# Fitting an antibody Fv to the surface loops of cerato-platanin

A site made mostly of loops poses a mixed chemical problem. Small hydrophobic patches lie among acidic side chains and exposed backbone, so a binder must cover the former without leaving the latter short of polar partners. Cerato-platanin, from *Ceratocystis fimbriata* f. sp. *platani*, presents such a site to an antibody Fv. None of these binders has been made or assayed, and both structures and binding effects are predictions.

Target sequence: VSISYDPIYAADLSMGSVACSNGDHGLMAQYPTLGEVPGFPNVGGIPDIAGWDSPSCGTCWKVTIPNGNSIFIRGVDSGRGGFNVNPTAFTKLVGSTEAGRVDNVNYVQVDLSNCINGAN

Starting Fv: VH: QVQLVQSGAEVKKPGASVKVSCKASGYTFTTVILHWVRQAPGQGLEWMGRIFVGTGRTKYAPRLQDRVTMTRDTSTSTVYMELSSLRSEDTAVYYCARVLYKKYYGYYAIDYWGQGTTVTVSS VL: DVVMTQSPLSLPVTLGQPASISCKSSQSLYGRYGPGLLNWFQQRPGQSPRRLIYKASERDSGVPDRFSGSGSGTDFTLKISRVEAEDVGVYYCMQELRDPDTFGQGTRLEIK

A model of the two together, with the target as the first chain:
């Protein structure tokens, strides 16, 4: 899959505007904005969230690009078949936003503590 | 059906506090966000803050955060907004407004408003 | 905060004529699910606001089809095809993409 970034995933984004809003697996009841999600700014759309109320909402993923760099991303939205993340997280992983997108990304679900404890 | 009924009008002096209630009825035990919005005479709408009724978690407008407190009493289905250190510029109609969950694509909007509570601050 | 700017602020209209109200946002309101995290409210004299339009163009239940919303990104429009006496009031746009929700200044519609 690929990873890209989207400025929409800023701290002030309403959780009501993403796939992990309400429902049984939604996050809005605890975190009304994206900035309140433990793991911010390392958040975004992930492949395993297909749409609203996905069972994969709030899950943590280790994302590794071809050069070996990795980051932990917490899923809050649909990635439409890939990762689409906060620009700060993308820059930390890739080094800049200039490329816009990186292909051939490996990913694996990991324990949530990696996203929460490692976000500082 | 959902109703939001607010407490009656208040007249206050500068420096006092006011506490406005908003009683919800006709809703099920789902997570509800209540917003408070005020409107000074002849002016537009100003967002004051919101509360998640189920958890009590709040966020306030930065201009007001030092003076506003929002709480809830789940046993009476009532939310309160308290504004302290009142000034003449706080004269306004205060509304509570509710966001209902939409099941389709997580869409949310303010879609029901209380009747409004007039607060007059005069010396 | 996202600044919402309405024009005109005062809109005198002859009965039966069309009316058009503009709302511009300081940031794009284009969301993951299309252009439409913009709402329009009507506040009749002495009443609480009522929602007319959500998702930029969707009429709320019970709203007459003479009301229509359009636009995306930063530019949005509310149109009334034929103004009626009961349409007198103040109209507000509101964005809900970014916390906090923010309103336009309002457009007062009056009958000439």
């Amino acid at each position: 899959v690929s990873i890209s970034y989207d400025p929409i995933y800023a701290a002030d984004l309403s959780m009501g505007s993403v796939a992990c809003s309400n429902g049984d697996h939604g996050l809005m009841a605890q975190y009304p904005t994206l900035g309140e999600v433990p793991g911010f700014p390392n958040v975004g759309g992930i492949p395993d969230i297909a749409g609203w109320d996905s069972p994969s909402c709030g899950t943590c993923w280790k994302v590794t690009i071809p050069n070996g760099n990795s980051i932990f991303i917490r899923g809050v939205d649909s990635g439409r078949g890939g990762f689409n993340v906060n620009p700060t997280a993308f820059t930390k992983l890739v080094g800049s936003t200039e490329a816009g997108r990186v292909d051939n990304v490996n990913y694996v679900q990991v324990d949530l503590s990696n996203c929460i404890n490692g976000a500082n | 059906q959902v109703q939001l009924v607010q407490s009656g009008a208040e007249v206050k002096k500068p420096g006092a506090s006011v506490k406005v209630s908003c009683k919800a009825s006709g809703y099920t035990f789902t997570t509800v966000i209540l917003h408070w919005v005020r409107q000074a005479p002849g002016q537009g709408l100003e967002w004051m803050g919101r509360i998640f009724v189920g958890t009590g978690r709040t966020k306030y407008a930065p201009r007001l955060q030092d003076r506003v407190t929002m709480t809830r009493d789940t046993s009476t289905s009532t939310v309160y907004m308290e504004l302290s250190s009142l000034r003449s510029e706080d004269t306004a109609v205060y509304y509570c407004a509710r966001v209902l969950y939409k099941k389709y694509y997580g869409y949310y909007a303010i879609d029901y408003w209380g009747q409004g509570t007039t607060v007059t601050v005069s010396s | 905060d996202v600044v919402m700017t309405q024009s005109p602020l005062s809109l005198p209209v002859t009965l039966g004529q069309p009316a058009s109200i503009s709302c511009k946002s300081s940031q794009s309101l284009y969301g993951r699910y299309g252009p439409g995290l913009l709402n329009w409210f009507q506040q009749r004299p002495g009443q609480s606001p009522r929602r007319l339009i959500y998702k930029a163009s969707e009429r709320d239940s019970g709203v007459p089809d003479r009301f229509s919303g359009s636009g995306s990104g930063t530019d949005f429009t509310l149109k009334i095809s034929r103004v009626e006496a009961e349409d007198v009031g103040v109209y507000y746009c509101m964005q809900e993409l970014r916390d906090p929700d923010t309103f336009g200044q309002g457009t007062r519609l009056e009958i000439k």

Binder residues carry HC (heavy chain) or LC (light chain), and unprefixed residues belong to the target. Numbering is sequential along each chain and follows no antibody scheme. Each round edits the running best and is compared with it.

## The surface around M28 and P32

Round 1 makes HC F52→I + HC Y108→F, and the predicted effect is strongly positive. In CDR-H2, HC F52 lies across M28, A29 and P32, whereas isoleucine meets only P32. In CDR-H3, removing the hydroxyl of HC Y108 costs a hydrogen bond to N22 and contact with S21, but the ring stays against G16, N22 and M28. Fewer contacts do not explain a gain, though the trimmed side chains may fit more comfortably. Both edits enter the running best.

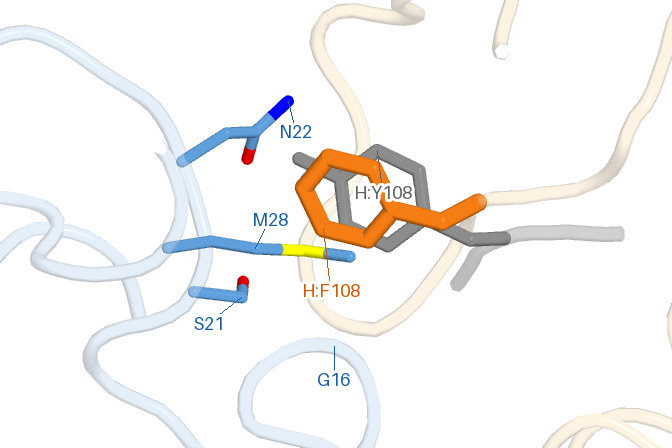
HC Y108→F beside G16, S21, N22 and M28, with the old side chain gray, the new one orange and target residues blue. Here and below, any dashes link polar atoms that lie close in one sampled model; only those that persist from model to model count as bonds in the text.

Round 2, HC F108→T + LC D99→N, has a negative predicted effect. Threonine only grazes M28, giving up the ring's cover of G16 and N22. In CDR-L3, LC N99 keeps the backbone hydrogen bond to D12 and the contact with T33, and adds packing against D12. The missing ring is therefore the likelier cause. Neither edit is kept.

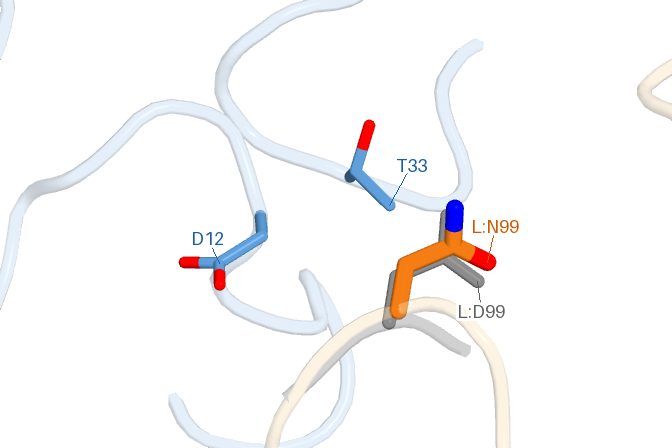
LC D99→N beside D12 and T33.

## The patch at I8 and L13

For round 3, LC Y30→Q + LC L97→F + LC D99→L, the predicted effect is positive. LC F97 retains leucine's contact with L13 and backbone bond to S14 while also reaching I8 and S17. LC L99 makes the same contacts as aspartate but removes a negative charge near D12. LC position 30 only brushes I8 either way.

Elsewhere, HC K103 gains backbone bonds to N22 and G23, while LC Y33 loses its bond to D77. Wider hydrophobic cover and reduced repulsion are both plausible reasons for the gain. All three edits carry forward.

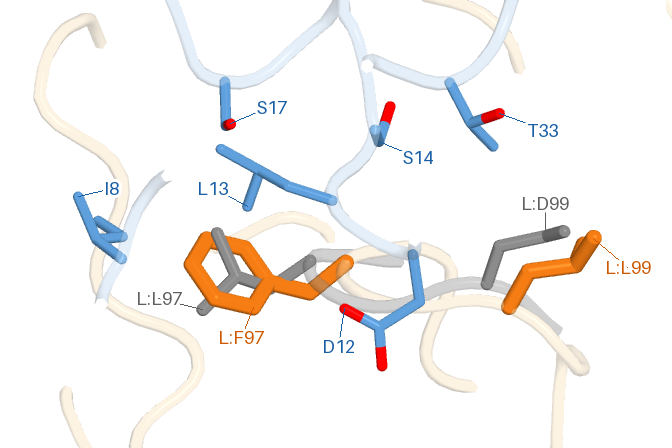
LC L97→F + LC D99→L among I8, D12, L13, S14, S17 and T33.

## CDR-H3 and the rim of the interface

Round 4 combines HC Y101→L + HC K102→L + HC Y105→S + LC E58→N, with an essentially neutral predicted effect. HC Y101 rests on N22, M28 and A29, of which leucine retains only A29. HC position 102 bonds to N22 through its backbone with either side chain, and HC S105 gains a similar bond. LC position 58 stays off the target. Losses and gains may cancel, and the running best stands.

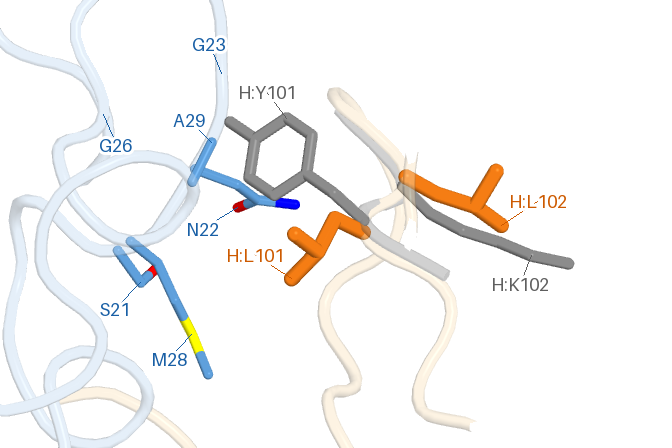
HC Y101→L + HC K102→L near N22, G23, M28 and A29.

In round 5, HC T55→S + HC Y101→L + LC D101→Y leaves predicted binding about the same. Here HC L101 holds M28 and A29 but releases N22. LC Y101 skims S14, and HC position 55 makes no lasting contact. The aromatic ring at HC position 101 appears replaceable, but the edits are set aside.

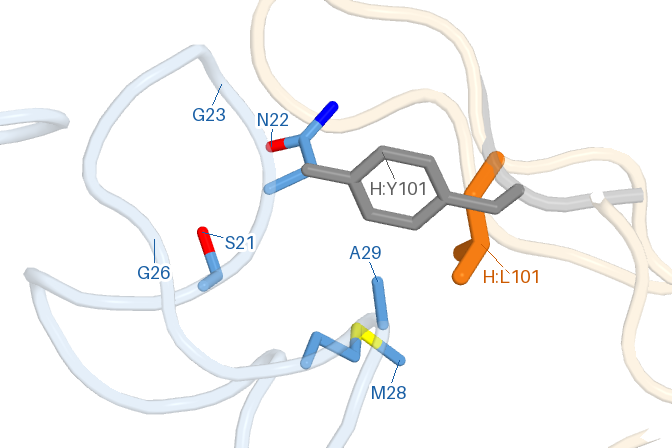
HC Y101→L near S21, N22, M28 and A29.

Round 6 brings HC I33→M + HC Y105→S + LC D60→S + LC E96→D, and the predicted effect is slightly positive. Methionine in CDR-H1 sits on P32 as isoleucine does. HC position 105 remains at the fringe of N22, LC position 96 at the fringe of S14, and LC position 60 out of contact. These contacts do not explain the small gain. All four edits are retained.

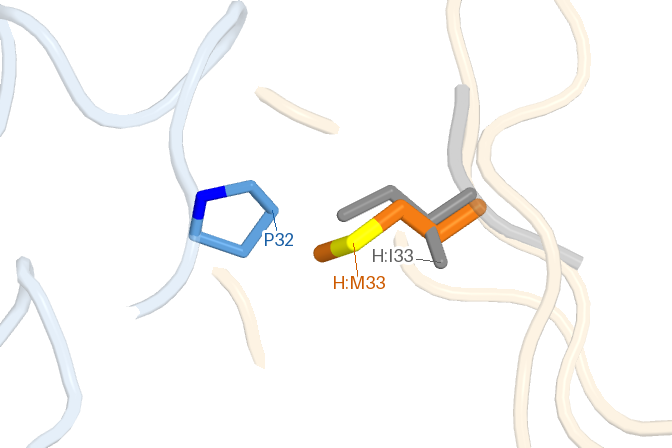
HC I33→M beside P32.

Round 7 tries HC Y107→D + LC G36→A, for a positive predicted effect. Neither position, in CDR-H3 and CDR-L1 respectively, touches the target steadily before or after. The cause may be indirect, since alanine restricts a loop more than glycine does and aspartate offsets nearby lysines. The pair joins the running best.

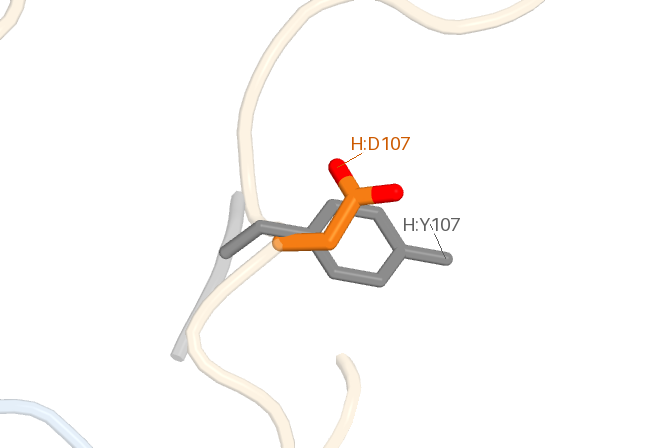
HC Y107→D, with no target residue near enough to draw.

## The acidic edge at E36 and D24

The edits of round 8, HC T31→D + HC M33→T + HC R57→A + LC L99→A, are predicted to be about neutral. HC A57 gives up arginine's salt bridge to E36 and hydrogen bond to the Q30 backbone. HC T33 leaves P32, and HC position 31 stays clear of the target. LC A99 loses T33 but keeps its backbone bond to D12. The lost contacts seem to contribute little, or to be compensated. The running best is unchanged.

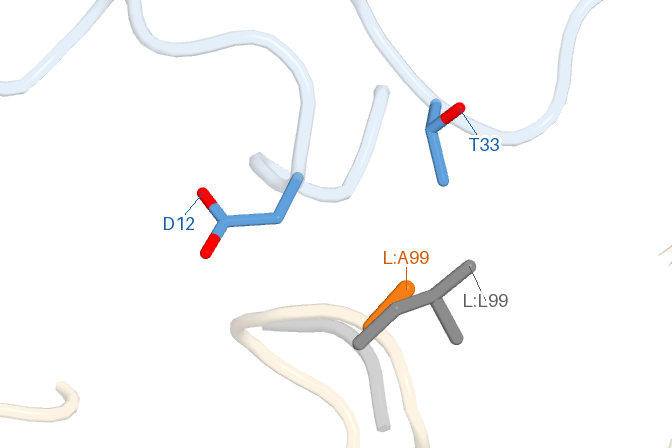
LC L99→A beside D12 and T33.

With HC R57→H + HC K103→Q in round 9, the prediction hardly moves. Histidine also lets go of Q30 and E36. HC Q103 preserves the backbone bonds to N22 and G23 and adds a hydrogen bond to D24, which suggests that the hold at this position does not depend on lysine. Neither edit is adopted.

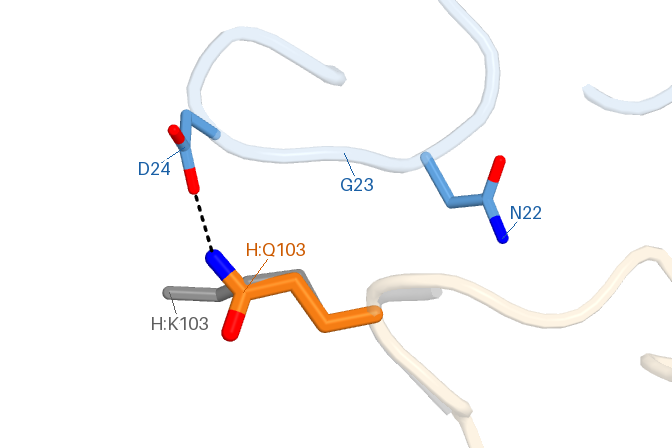
HC K103→Q beside N22, G23 and D24.

## The D77 patch and the loops across the site

Round 10 makes HC Y104→S + LC R32→N + LC Y33→I + LC F97→I, and the predicted effect is slightly negative. HC S104 loses the tyrosine's contacts with G23 and D24. In CDR-L1, LC I33 keeps A19 and G51 but loses V18, S78 and the backbone bond to S17, while in CDR-L3, LC I97 falls short of I8. LC N32 replaces a salt bridge to D77 with hydrogen bonds to D77 and R80, and removes a positive charge beside R80. That exchange may cushion the loss of the rings. The set is dropped.

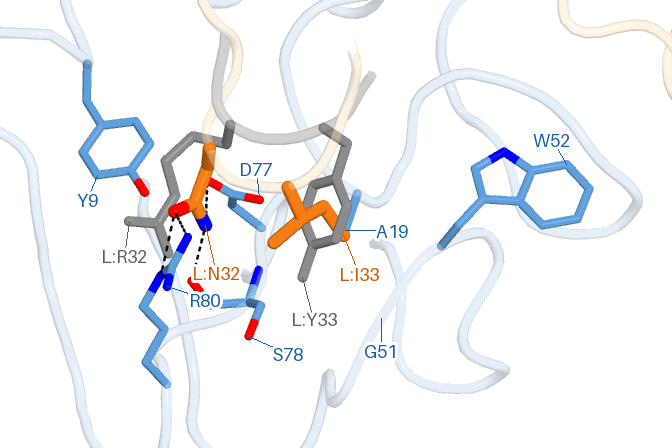
LC R32→N + LC Y33→I near A19, G51, D77, S78 and R80.

Round 11, HC V99→M + HC Y101→L, has no appreciable predicted effect. Methionine reaches M28, which valine does not, while leucine withdraws from M28 and N22 to rest on A29. One side chain may simply take over from the other. The running best stays.

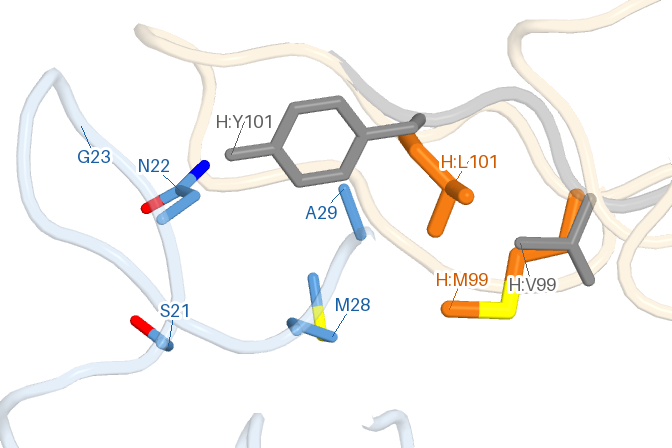
HC V99→M + HC Y101→L near N22, M28 and A29.

In round 12, the edits are HC Y104→H + LC Y33→K + LC L99→Y, and the predicted effect is strongly negative. LC K33 forms a salt bridge to D77, but abandons V18, A19, G51 and the S17 backbone bond, and places its charge near R80. HC H104 keeps the hydrogen bond to D24 without the packing, and LC Y99 matches leucine's contacts. Across the site, HC Y101 slips off N22 and A29. Lysine in a largely nonpolar niche is the leading suspect, although it is not tested alone. All three edits are discarded.

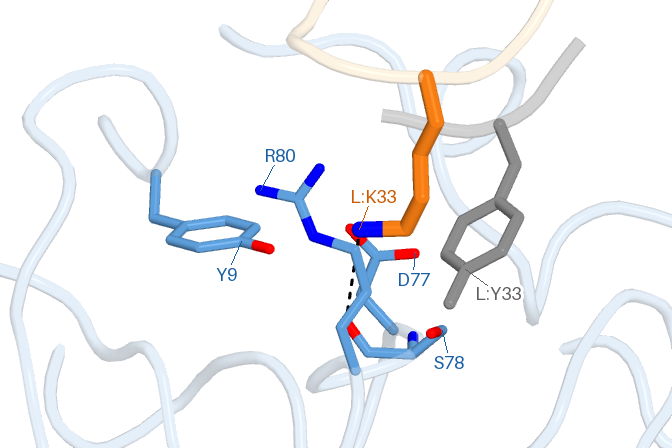
LC Y33→K near Y9, D77, S78 and R80, with the old binder laid onto the new pose.

Round 13 applies HC R57→A + HC V99→Q + HC S105→Y + LC Q30→Y, and the predicted effect is roughly neutral. HC position 57 again loses Q30 and E36, while HC K103 gains a salt bridge to D24. HC Y105 keeps the backbone bond to N22, and HC Q99 and LC Y30 only brush M28 and I8 respectively. HC R57 again looks dispensable, but nothing carries forward.

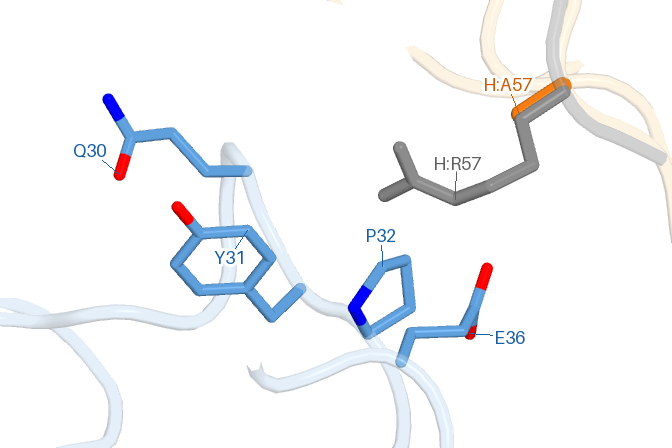
HC R57→A near Q30, Y31, P32 and E36.

Round 14 takes HC Y101→L + HC K102→L on their own, with little predicted change. As in round 4, HC L101 retains only A29 and HC L102 keeps the backbone bond to N22. The pair thus appears tolerated without help from other edits, though it is not kept.

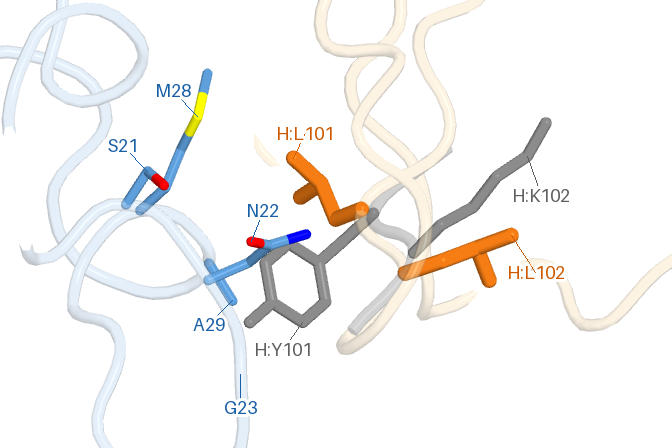
HC Y101→L + HC K102→L beside S21, N22, G23, M28 and A29.

For HC R57→D + HC S105→P + LC F97→L + LC L99→A, in round 15, the predicted effect is negative. HC D57 loses Q30 and E36, and LC A99 loses T33, much as in neutral round 8, although aspartate might also repel E36. Proline, which has no backbone NH, trades the bond to N22 for contact with W52. LC L97 gives up I8 and S17. Those last two changes may account for the decline, but their shares cannot be separated. The running best holds.

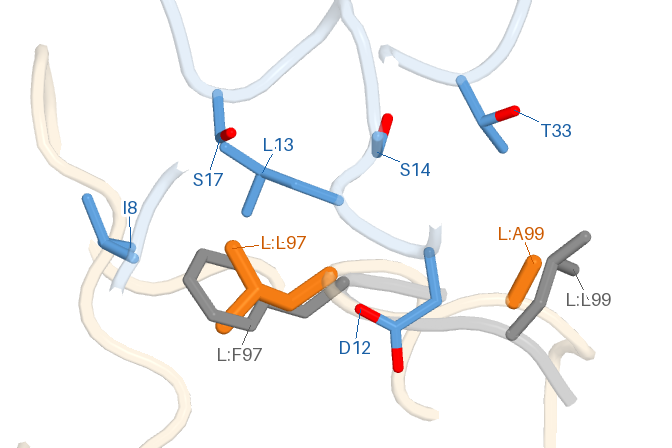
LC F97→L + LC L99→A among I8, D12, L13, S14, S17 and T33.

Round 16 introduces LC R32→M + LC R98→F, whose predicted effect is negative. LC M32 keeps the S17 backbone bond and contact with R80, but loses the salt bridge to D77 and the bond to the S78 backbone. LC F98 still lies against D12 and L13, without the salt bridge to D12 or the bond to the I8 backbone. Packing alone seems a poor substitute for polar pairing at one or both sites. Neither edit is retained.

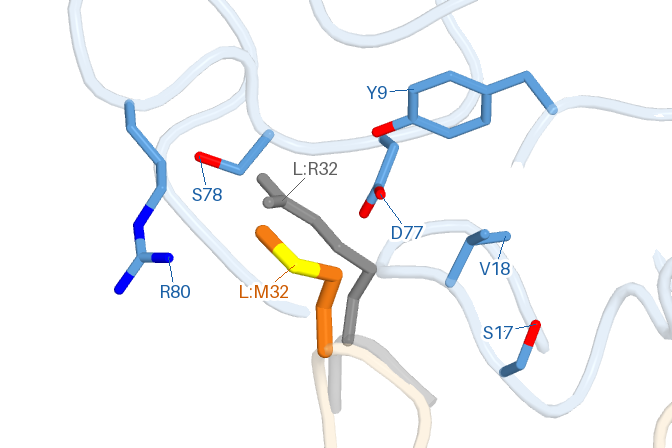
LC R32→M near S17, D77, S78 and R80.

## The whole interface

The overall best is the design from round 7, which accumulates the edits of rounds 1, 3, 6 and 7. Its predicted effect relative to the start is strongly positive, and its interface is modelled with confidence.

Final Fv: VH: QVQLVQSGAEVKKPGASVKVSCKASGYTFTTVMLHWVRQAPGQGLEWMGRIIVGTGRTKYAPRLQDRVTMTRDTSTSTVYMELSSLRSEDTAVYYCARVLYKKYSGDFAIDYWGQGTTVTVSS VL: DVVMTQSPLSLPVTLGQPASISCKSSQSLQGRYGPALLNWFQQRPGQSPRRLIYKASERSSGVPDRFSGSGSGTDFTLKISRVEAEDVGVYYCMQDFRLPDTFGQGTRLEIK

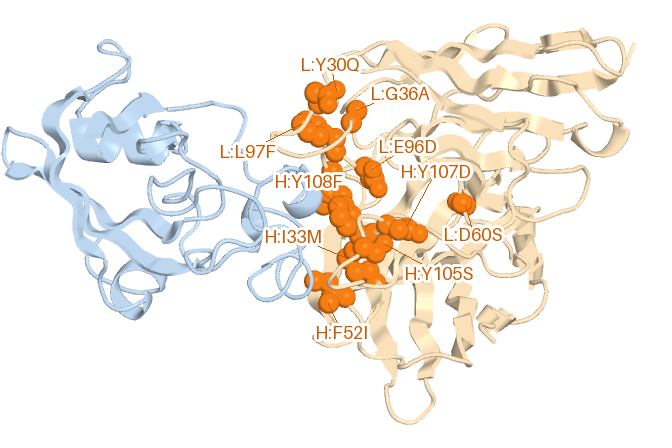
The final complex, with the target pale blue, the binder pale orange and side chains that differ from the start as orange spheres.

Because every round combines edits, preferences at single positions are inferences. The predictions favor aromatic rings on the nonpolar patches: HC F108 on G16 and M28, LC F97 on I8 and L13, and LC Y33 on V18, A19 and G51. HC I52 supplies a compact hydrophobic contact with P32. They also favor polar partners for the aspartates, LC R32 for D77 and LC R98 for D12, along with backbone bonds from CDR-H3 to N22 and G23 and from CDR-L3 to D12 and S14.

HC positions 101 and 102 accept leucine, and the salt bridge from HC R57 appears optional. The predictions argue against a small side chain at HC position 108, lysine at LC position 33, replacing both light-chain interface arginines with hydrophobic residues and, more tentatively, proline at HC position 105.